# Side-chain changes in a nanobody against a Paenibacillus NIPSNAP protein

The target, a NIPSNAP protein from Paenibacillus: MGIVFAEYRIDAASRTDYLTWAAVLKQEHARLEVYEGTEQPNLFVEIWSGLSDEEYAALKTARIGGGGGEASDGPADGRLDGWRTMERWVVGGRGKIHMWQFKPIEAEKA

The starting binder, a nanobody (VHH): QVQLVESGGGLVQVGGSLRLSCVVSGSIDDLNLMGWYRQAPGKRREMVADIYQGGDTAYAGSVKGRFTISRDNAKKTSYLQMNNVKPEDTGVYYCRLVSDGNYWGQGTQVTVSS

Backbone model:
């Protein structure tokens, strides 16, 4: 079971709106945790646990993919347009949302 | 004690327009997020539109371009302007307030007839 990691910096003027968005998102998604840098104010990390490869691909497309998500009109979680709202608050825009999937390390055979 | 009261629901013909209002009453410090959700029979409640304190909005894809959310902070009121309504817009519309907690209105019925 692995994680999906997303990292971005939020413009200071938009902090309150971002925190509101994040609080609602965490309520809607039990597999999501959100953290802020202890020495880097407004640097945030999302940790998603237990997503399948298909779920990761869909999330990555919605968050950093080109505008193809609008064509589906059927949101995976009902918030496709809401992802576009938060990107307005990201320093450098959607292109500065860095997202990757990580797997657990495994012990090597002796 | 915080209360949210929706109004403006009712019967509307396909292609028509309707405006919903939600008034927040009681002692509340911040109106961080005001929103509208809807629920059709047998379906889960779904997000329709949100408007943040800073004025940014978000919409469900099915309503984008047809519905407009706005807010009047002085009146502690949010509005949902529903244009070019479709049968699939039928349902109970709930307003939401996110502040120190989550608050929901009682709902107002919108029925789109052909």

The site is largely helical. One stretch of the target contributes Asp17, Thr20, Trp21, Val24, Gln27 and Glu28, while another contributes Asp81, Thr85, Arg88, Trp89 and the loop residue Arg79. Numbering runs sequentially along each chain, without an antibody scheme.

Each trial modifies the best design so far, called the baseline. All structures and outcomes come from computational prediction and assessment of the interface, not from measurement.

## 1. Tyr52→Glu and Tyr59→Glu

Replacing both CDR2 tyrosines with glutamate is computed to be strongly unfavorable. In the baseline, Tyr52 rests against target Asp17, Thr20, Trp21, Thr85 and Trp89, and binder Tyr59 has a backbone hydrogen bond to target Asp81. The variant cannot be placed reliably. Lost aromatic surface and added charge near target aspartates may both contribute.

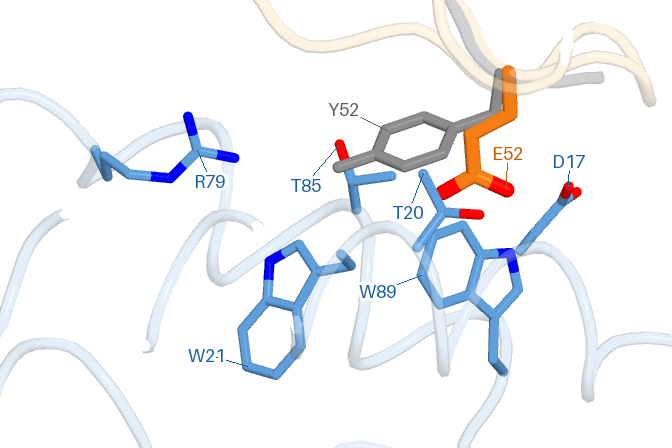
Tyr52→Glu laid onto the baseline pose, with the old side chain gray, the new one orange, and target residues including Trp21 and Trp89 blue. These views use one predicted model apiece and draw its polar contacts as dashes; the text goes by what most predictions agree on, which may be fewer bonds.

## 2. Tyr52→Thr and Gly54→Arg

Tyr52→Thr with Gly54→Arg is also computed to be very unfavorable, and no dependable complex emerges. Threonine probably cannot cover the target tryptophans, while arginine may crowd the spot where binder Gly54 makes a backbone hydrogen bond to target Asp17. The two effects cannot be separated.

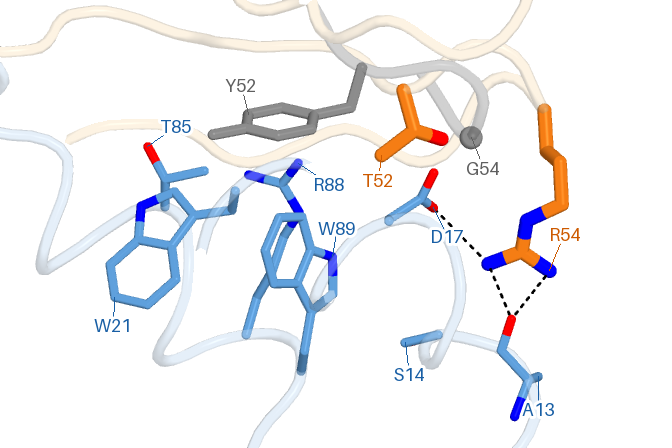
Tyr52→Thr and Gly54→Arg, with target Asp17, Trp21 and Trp89.

## 3. Asn102→Asp

In CDR3, Asn102→Asp is computed to be favorable and enters the baseline. The asparagine hydrogen-bonds to target Gln27, whereas the similarly sized, negatively charged aspartate only grazes it. The contacts do not explain the gain.

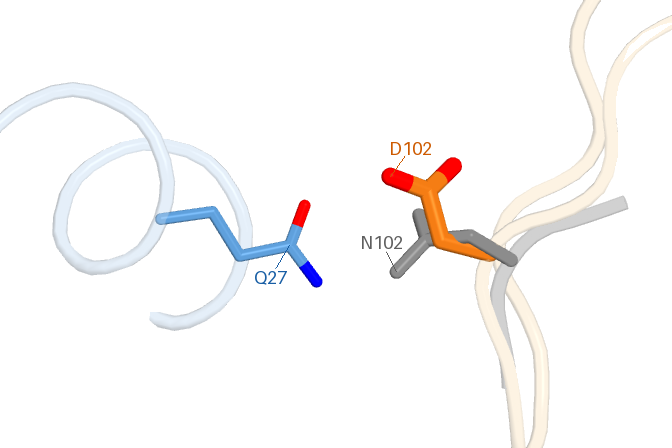
Asn102→Asp beside target Gln27.

## 4. Asp56→Lys

The CDR2 charge reversal Asp56→Lys is computed to be highly unfavorable. Although close to the like charge of target Asp17, the binder's aspartate forms a salt bridge with target Arg88 and a hydrogen bond to target Trp89. Lysine would face the arginine with a positive charge and cannot accept that hydrogen bond, which may be why the variant has no convincing binding mode.

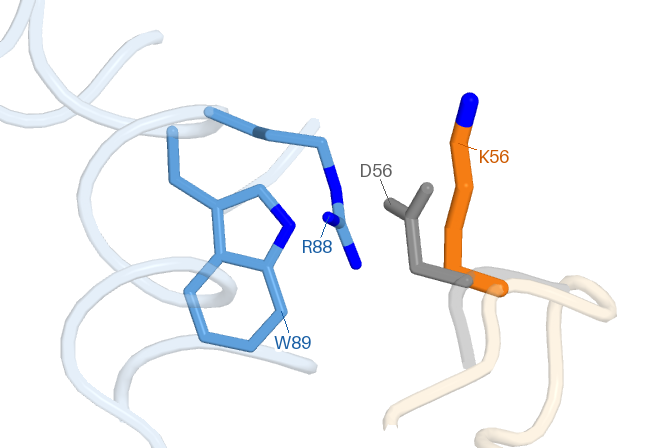
Asp56→Lys laid onto the baseline pose, with target Arg88 and Trp89.

## 5. Asp30→Glu and Asp100→Ser

Together, Asp30→Glu in CDR1 and Asp100→Ser in CDR3 are computed to be favorable, and both are carried forward. Neither position touches the target consistently, before or after. An indirect effect on loop shape or net charge is possible, but neither change can be credited alone.

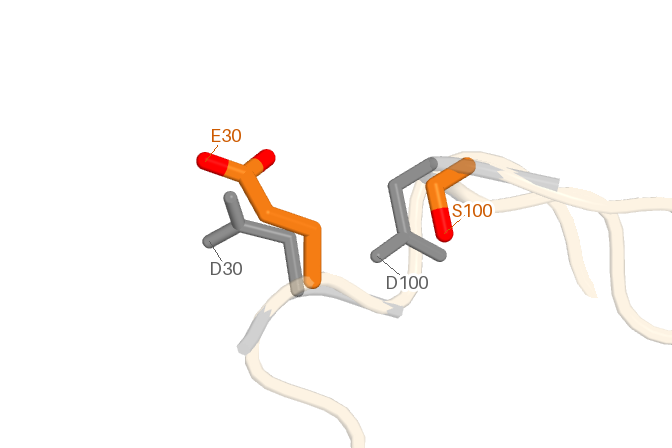
Asp30→Glu and Asp100→Ser, with no target residue near enough to draw.

## 6. Gln53→Tyr

The CDR2 change Gln53→Tyr is computed to be strongly unfavorable. The baseline glutamine has a backbone hydrogen bond to target Asp17, but with tyrosine the binder's placement becomes uncertain. A rigid ring may fit poorly where a flexible chain is accommodated.

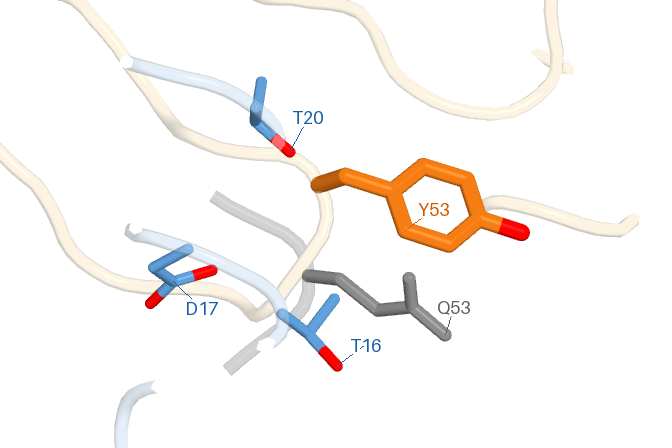
Gln53→Tyr near target Thr16, Asp17 and Thr20.

## 7. Tyr52→Ser

On its own, Tyr52→Ser is computed to be unfavorable by a wide margin, leaving no reliable pose. Serine retains a hydroxyl but lacks the ring that lies against target Trp21 and Trp89, suggesting that a small polar group cannot fill this space.

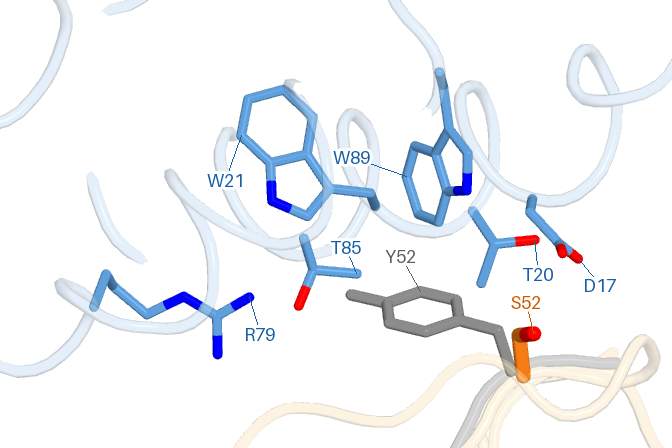
Tyr52→Ser laid onto the baseline pose, with target Thr20, Trp21 and Trp89.

## 8. Asp56→Phe

Asp56→Phe is computed to be very unfavorable. The ring lies against target Thr85 and Arg88, but the salt bridge to Arg88 and the hydrogen bond to target Trp89 are gone. Binder Lys64 also loses its packing and salt bridge with target Asp81. Nonpolar contact appears a poor substitute for these charge pairs.

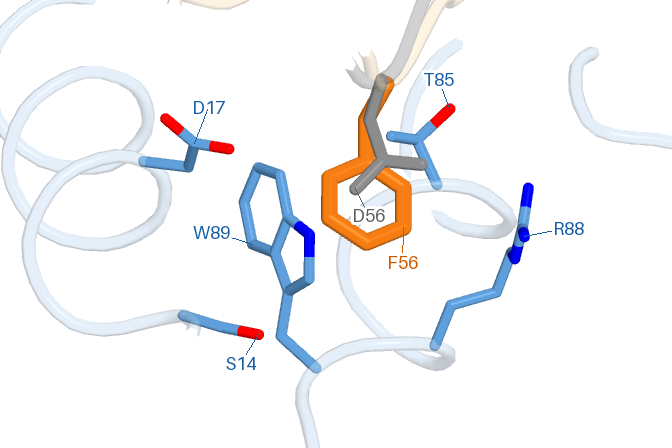
Asp56→Phe with target Thr85, Arg88 and Trp89.

## 9. Ala58→Tyr and Tyr59→Lys

The adjacent CDR2 changes Ala58→Tyr and Tyr59→Lys are computed to be unfavorable. The new tyrosine touches target Gly82 as well as Asp81, but the lysine makes no lasting contact, giving up the backbone hydrogen bond to Asp81. Binder Thr57 loses its backbone hydrogen bond to target Thr85, and binder Lys64 its packing against Asp81, suggesting that the segment shifts.

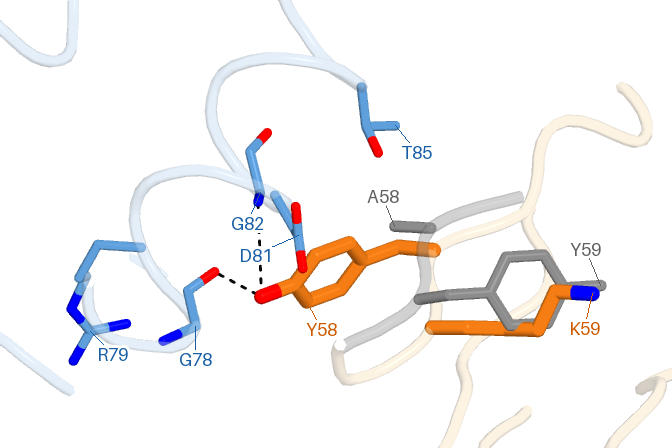
Ala58→Tyr and Tyr59→Lys near target Asp81, Gly82 and Thr85.

## 10. Tyr52→Leu

Leucine in place of binder Tyr52 is computed to be highly unfavorable, with no trustworthy docking arrangement. Leucine is hydrophobic but shorter and branched, so the surface around target Trp21 and Trp89 seems to need more than nonpolar character.

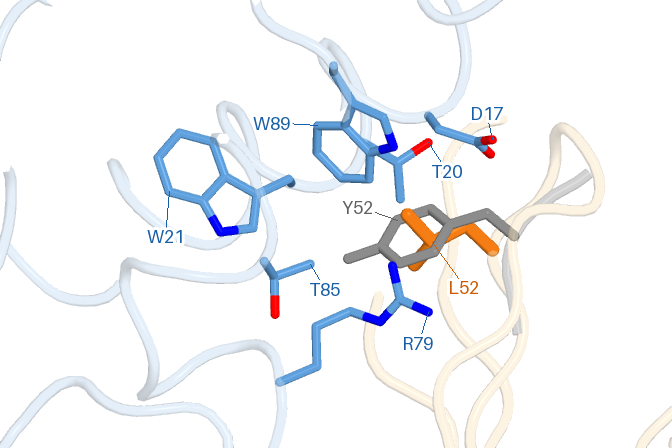
Tyr52→Leu with target Trp21, Thr85 and Trp89.

## 11. Asn32→Thr and Ala58→Tyr

Combining Asn32→Thr in CDR1 with Ala58→Tyr is computed to be strongly unfavorable. The original residues touch target Thr20 and Asp81, respectively, while the variant is too uncertainly placed to assign contacts. Both trials containing Ala58→Tyr fall behind the baseline, but neither isolates it.

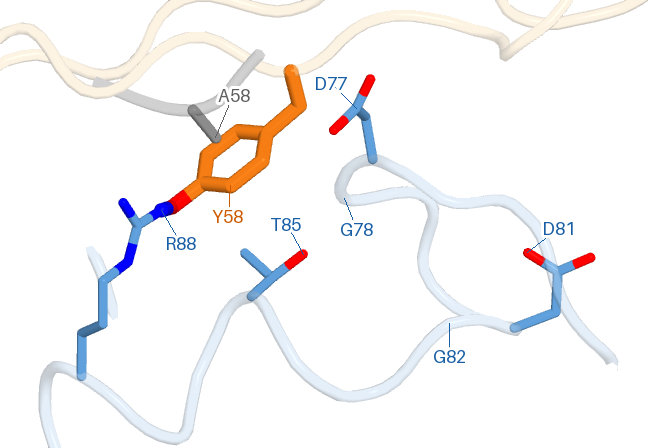
Ala58→Tyr near target Asp81, Gly82 and Thr85.

## 12. Asp50→Tyr and Arg96→Ser

Asp50→Tyr in CDR2 with Arg96→Ser in CDR3 is computed to be very unfavorable. Tyrosine exchanges a salt bridge with target Arg79 for packing against target Leu80, and the short serine loses the arginine's hydrogen bond to target Gln27. Binder Arg44 gains contact with target Asp77, but target Asp81 loses its backbone hydrogen bond with binder Tyr59 and its packing with binder Lys64. The new contacts apparently fail to compensate.

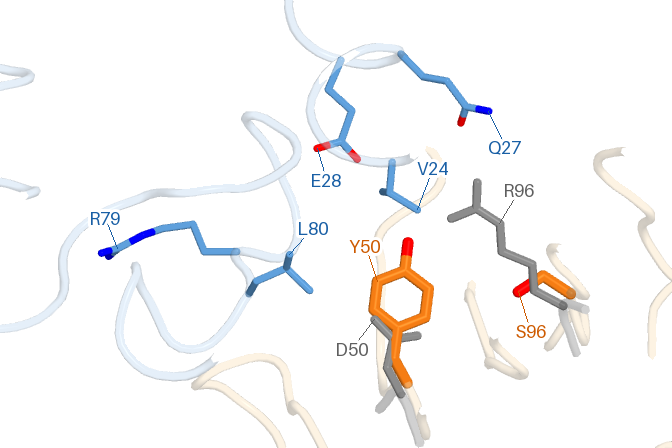
Asp50→Tyr and Arg96→Ser, with target Gln27, Arg79 and Leu80.

## 13. Gln53→Lys

Gln53→Lys is computed to be favorable and joins the baseline. The backbone hydrogen bond to target Asp17 persists. Unlike tyrosine, lysine keeps a slender, flexible chain, and its charge may complement Asp17, although no salt bridge is seen.

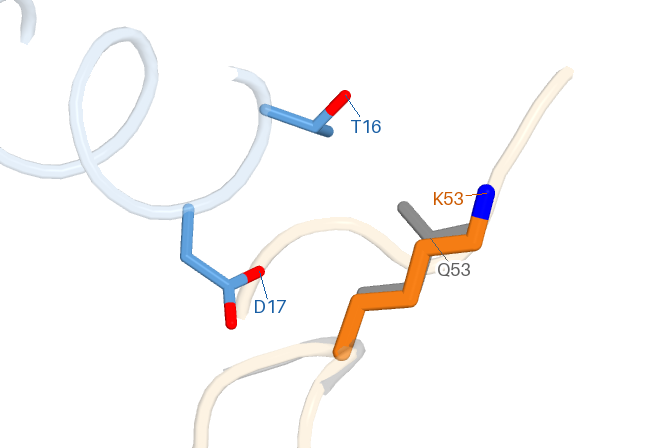
Gln53→Lys beside target Thr16 and Asp17.

## 14. Ala58→Asn

The single change Ala58→Asn is computed to be unfavorable. Alanine rests on target Asp81, whereas asparagine touches and hydrogen-bonds to target Thr85. Binder Thr57 loses its own backbone bond to Thr85, so the new bond may merely displace an existing one. Contact with target Val24 also passes from binder Arg96 to binder Val98.

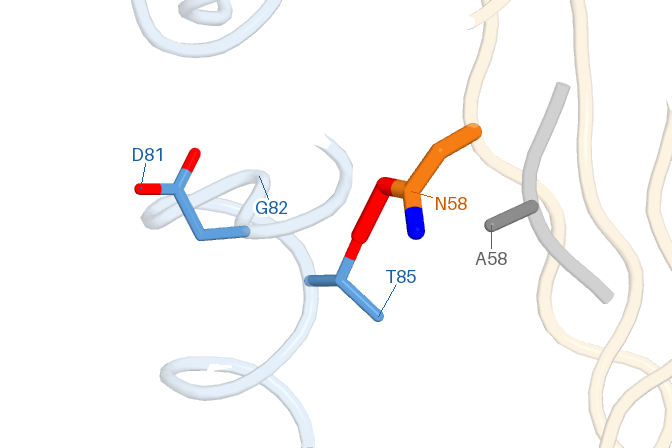
Ala58→Asn with target Asp81, Gly82 and Thr85.

## 15. Leu33→Ile and Tyr52→Phe

The pair Leu33→Ile and Tyr52→Phe is computed to be strongly unfavorable and yields no credible pose. Isoleucine alters the branching of a CDR1 side chain against target Thr20, and phenylalanine keeps the ring without its hydroxyl. Either could be responsible, so a need for that hydroxyl remains unproven.

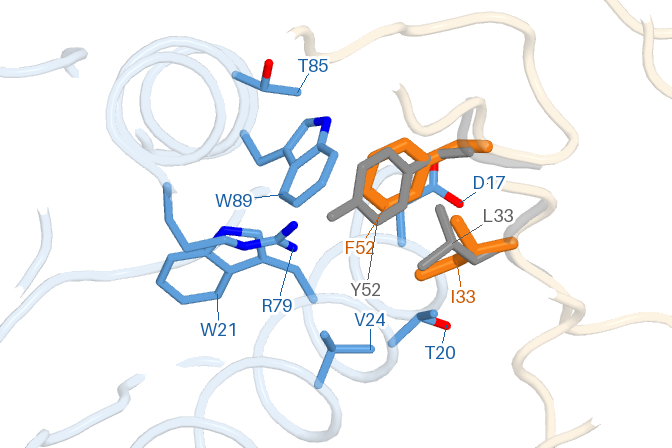
Leu33→Ile and Tyr52→Phe laid onto the baseline pose, with target Thr20, Trp21 and Trp89.

## 16. Leu33→Tyr

Leu33→Tyr is computed to be highly unfavorable. Tyrosine reaches target Val24 in addition to Thr20, and binder Arg96 gains a salt bridge with target Glu28. However, Arg96 leaves Val24, binder Val98 leaves Thr20, and binder Thr57 loses its backbone bond to target Thr85. The larger ring may disturb the surrounding fit.

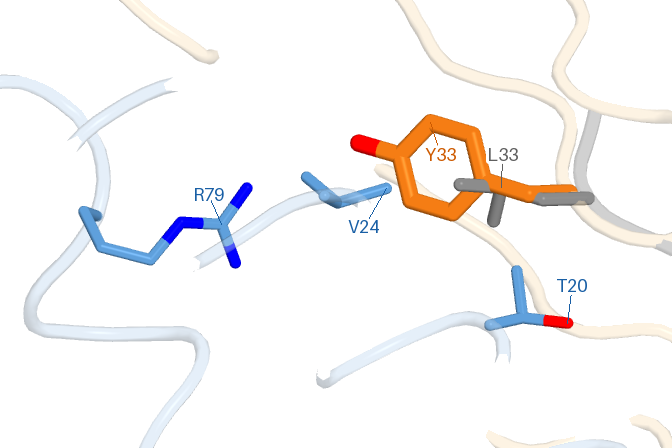
Leu33→Tyr with target Thr20, Val24 and Arg79.

## 17. Asp50→Trp

Tryptophan in place of binder Asp50 is computed to be very unfavorable, and the complex becomes poorly defined. Like tyrosine here, it adds bulk and removes the charge that pairs with target Arg79, either of which could account for the loss.

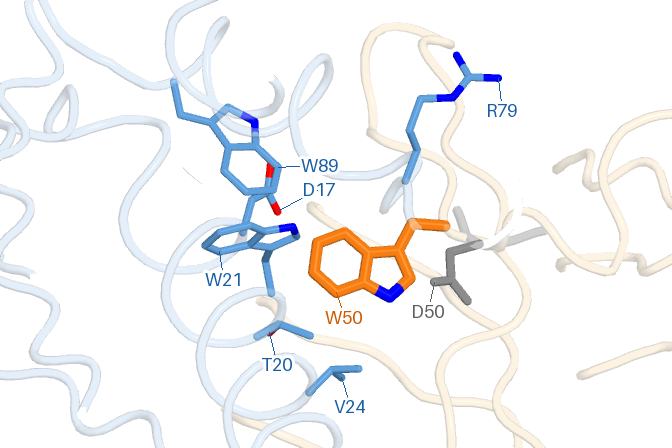
Asp50→Trp with target Trp21, Val24 and Arg79.

## 18. Asp56→Arg

Asp56→Arg is computed to be strongly unfavorable, with no dependable placement on the target. Arginine, lysine and phenylalanine all lack the carboxylate that engages target Arg88 and Trp89, making its loss the simplest shared explanation.

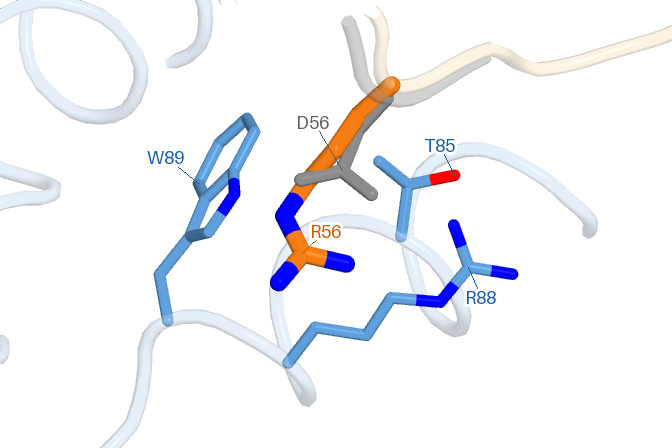
Asp56→Arg laid onto the baseline pose, with target Thr85, Arg88 and Trp89.

## The final design and the target's preferences

The best design overall: QVQLVESGGGLVQVGGSLRLSCVVSGSIDELNLMGWYRQAPGKRREMVADIYKGGDTAYAGSVKGRFTISRDNAKKTSYLQMNNVKPEDTGVYYCRLVSSGDYWGQGTQVTVSS

It carries Asp30→Glu, Gln53→Lys, Asp100→Ser and Asn102→Asp, which together are computed to be strongly favorable relative to the start. Its interface is predicted with moderate confidence.

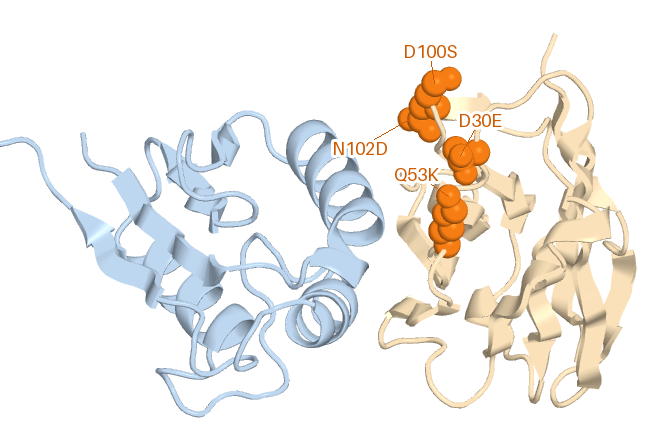
The final complex, with the target pale blue, the binder pale orange, and side chains that differ from the start as orange spheres.

The predictions favor an interface carried by CDR2: tyrosine at binder position 52 against target Trp21 and Trp89, and aspartates at binder positions 50 and 56 paired with target Arg79 and Arg88. They also favor retaining the binder's small Ala58 and aliphatic Leu33, along with the contacts that binder Thr57, Tyr59 and Lys64 make with target Thr85 and Asp81.

The computed gains lie around this core, in a flexible lysine at binder position 53, aspartate at 102, and the paired changes at 30 and 100. The predictions argue against replacing Tyr52, removing either salt-bridging aspartate, or introducing large aromatic side chains at binder positions 33, 50, 53 and 56. In these models, added packing does not make up for disrupting the polar contacts of CDR2.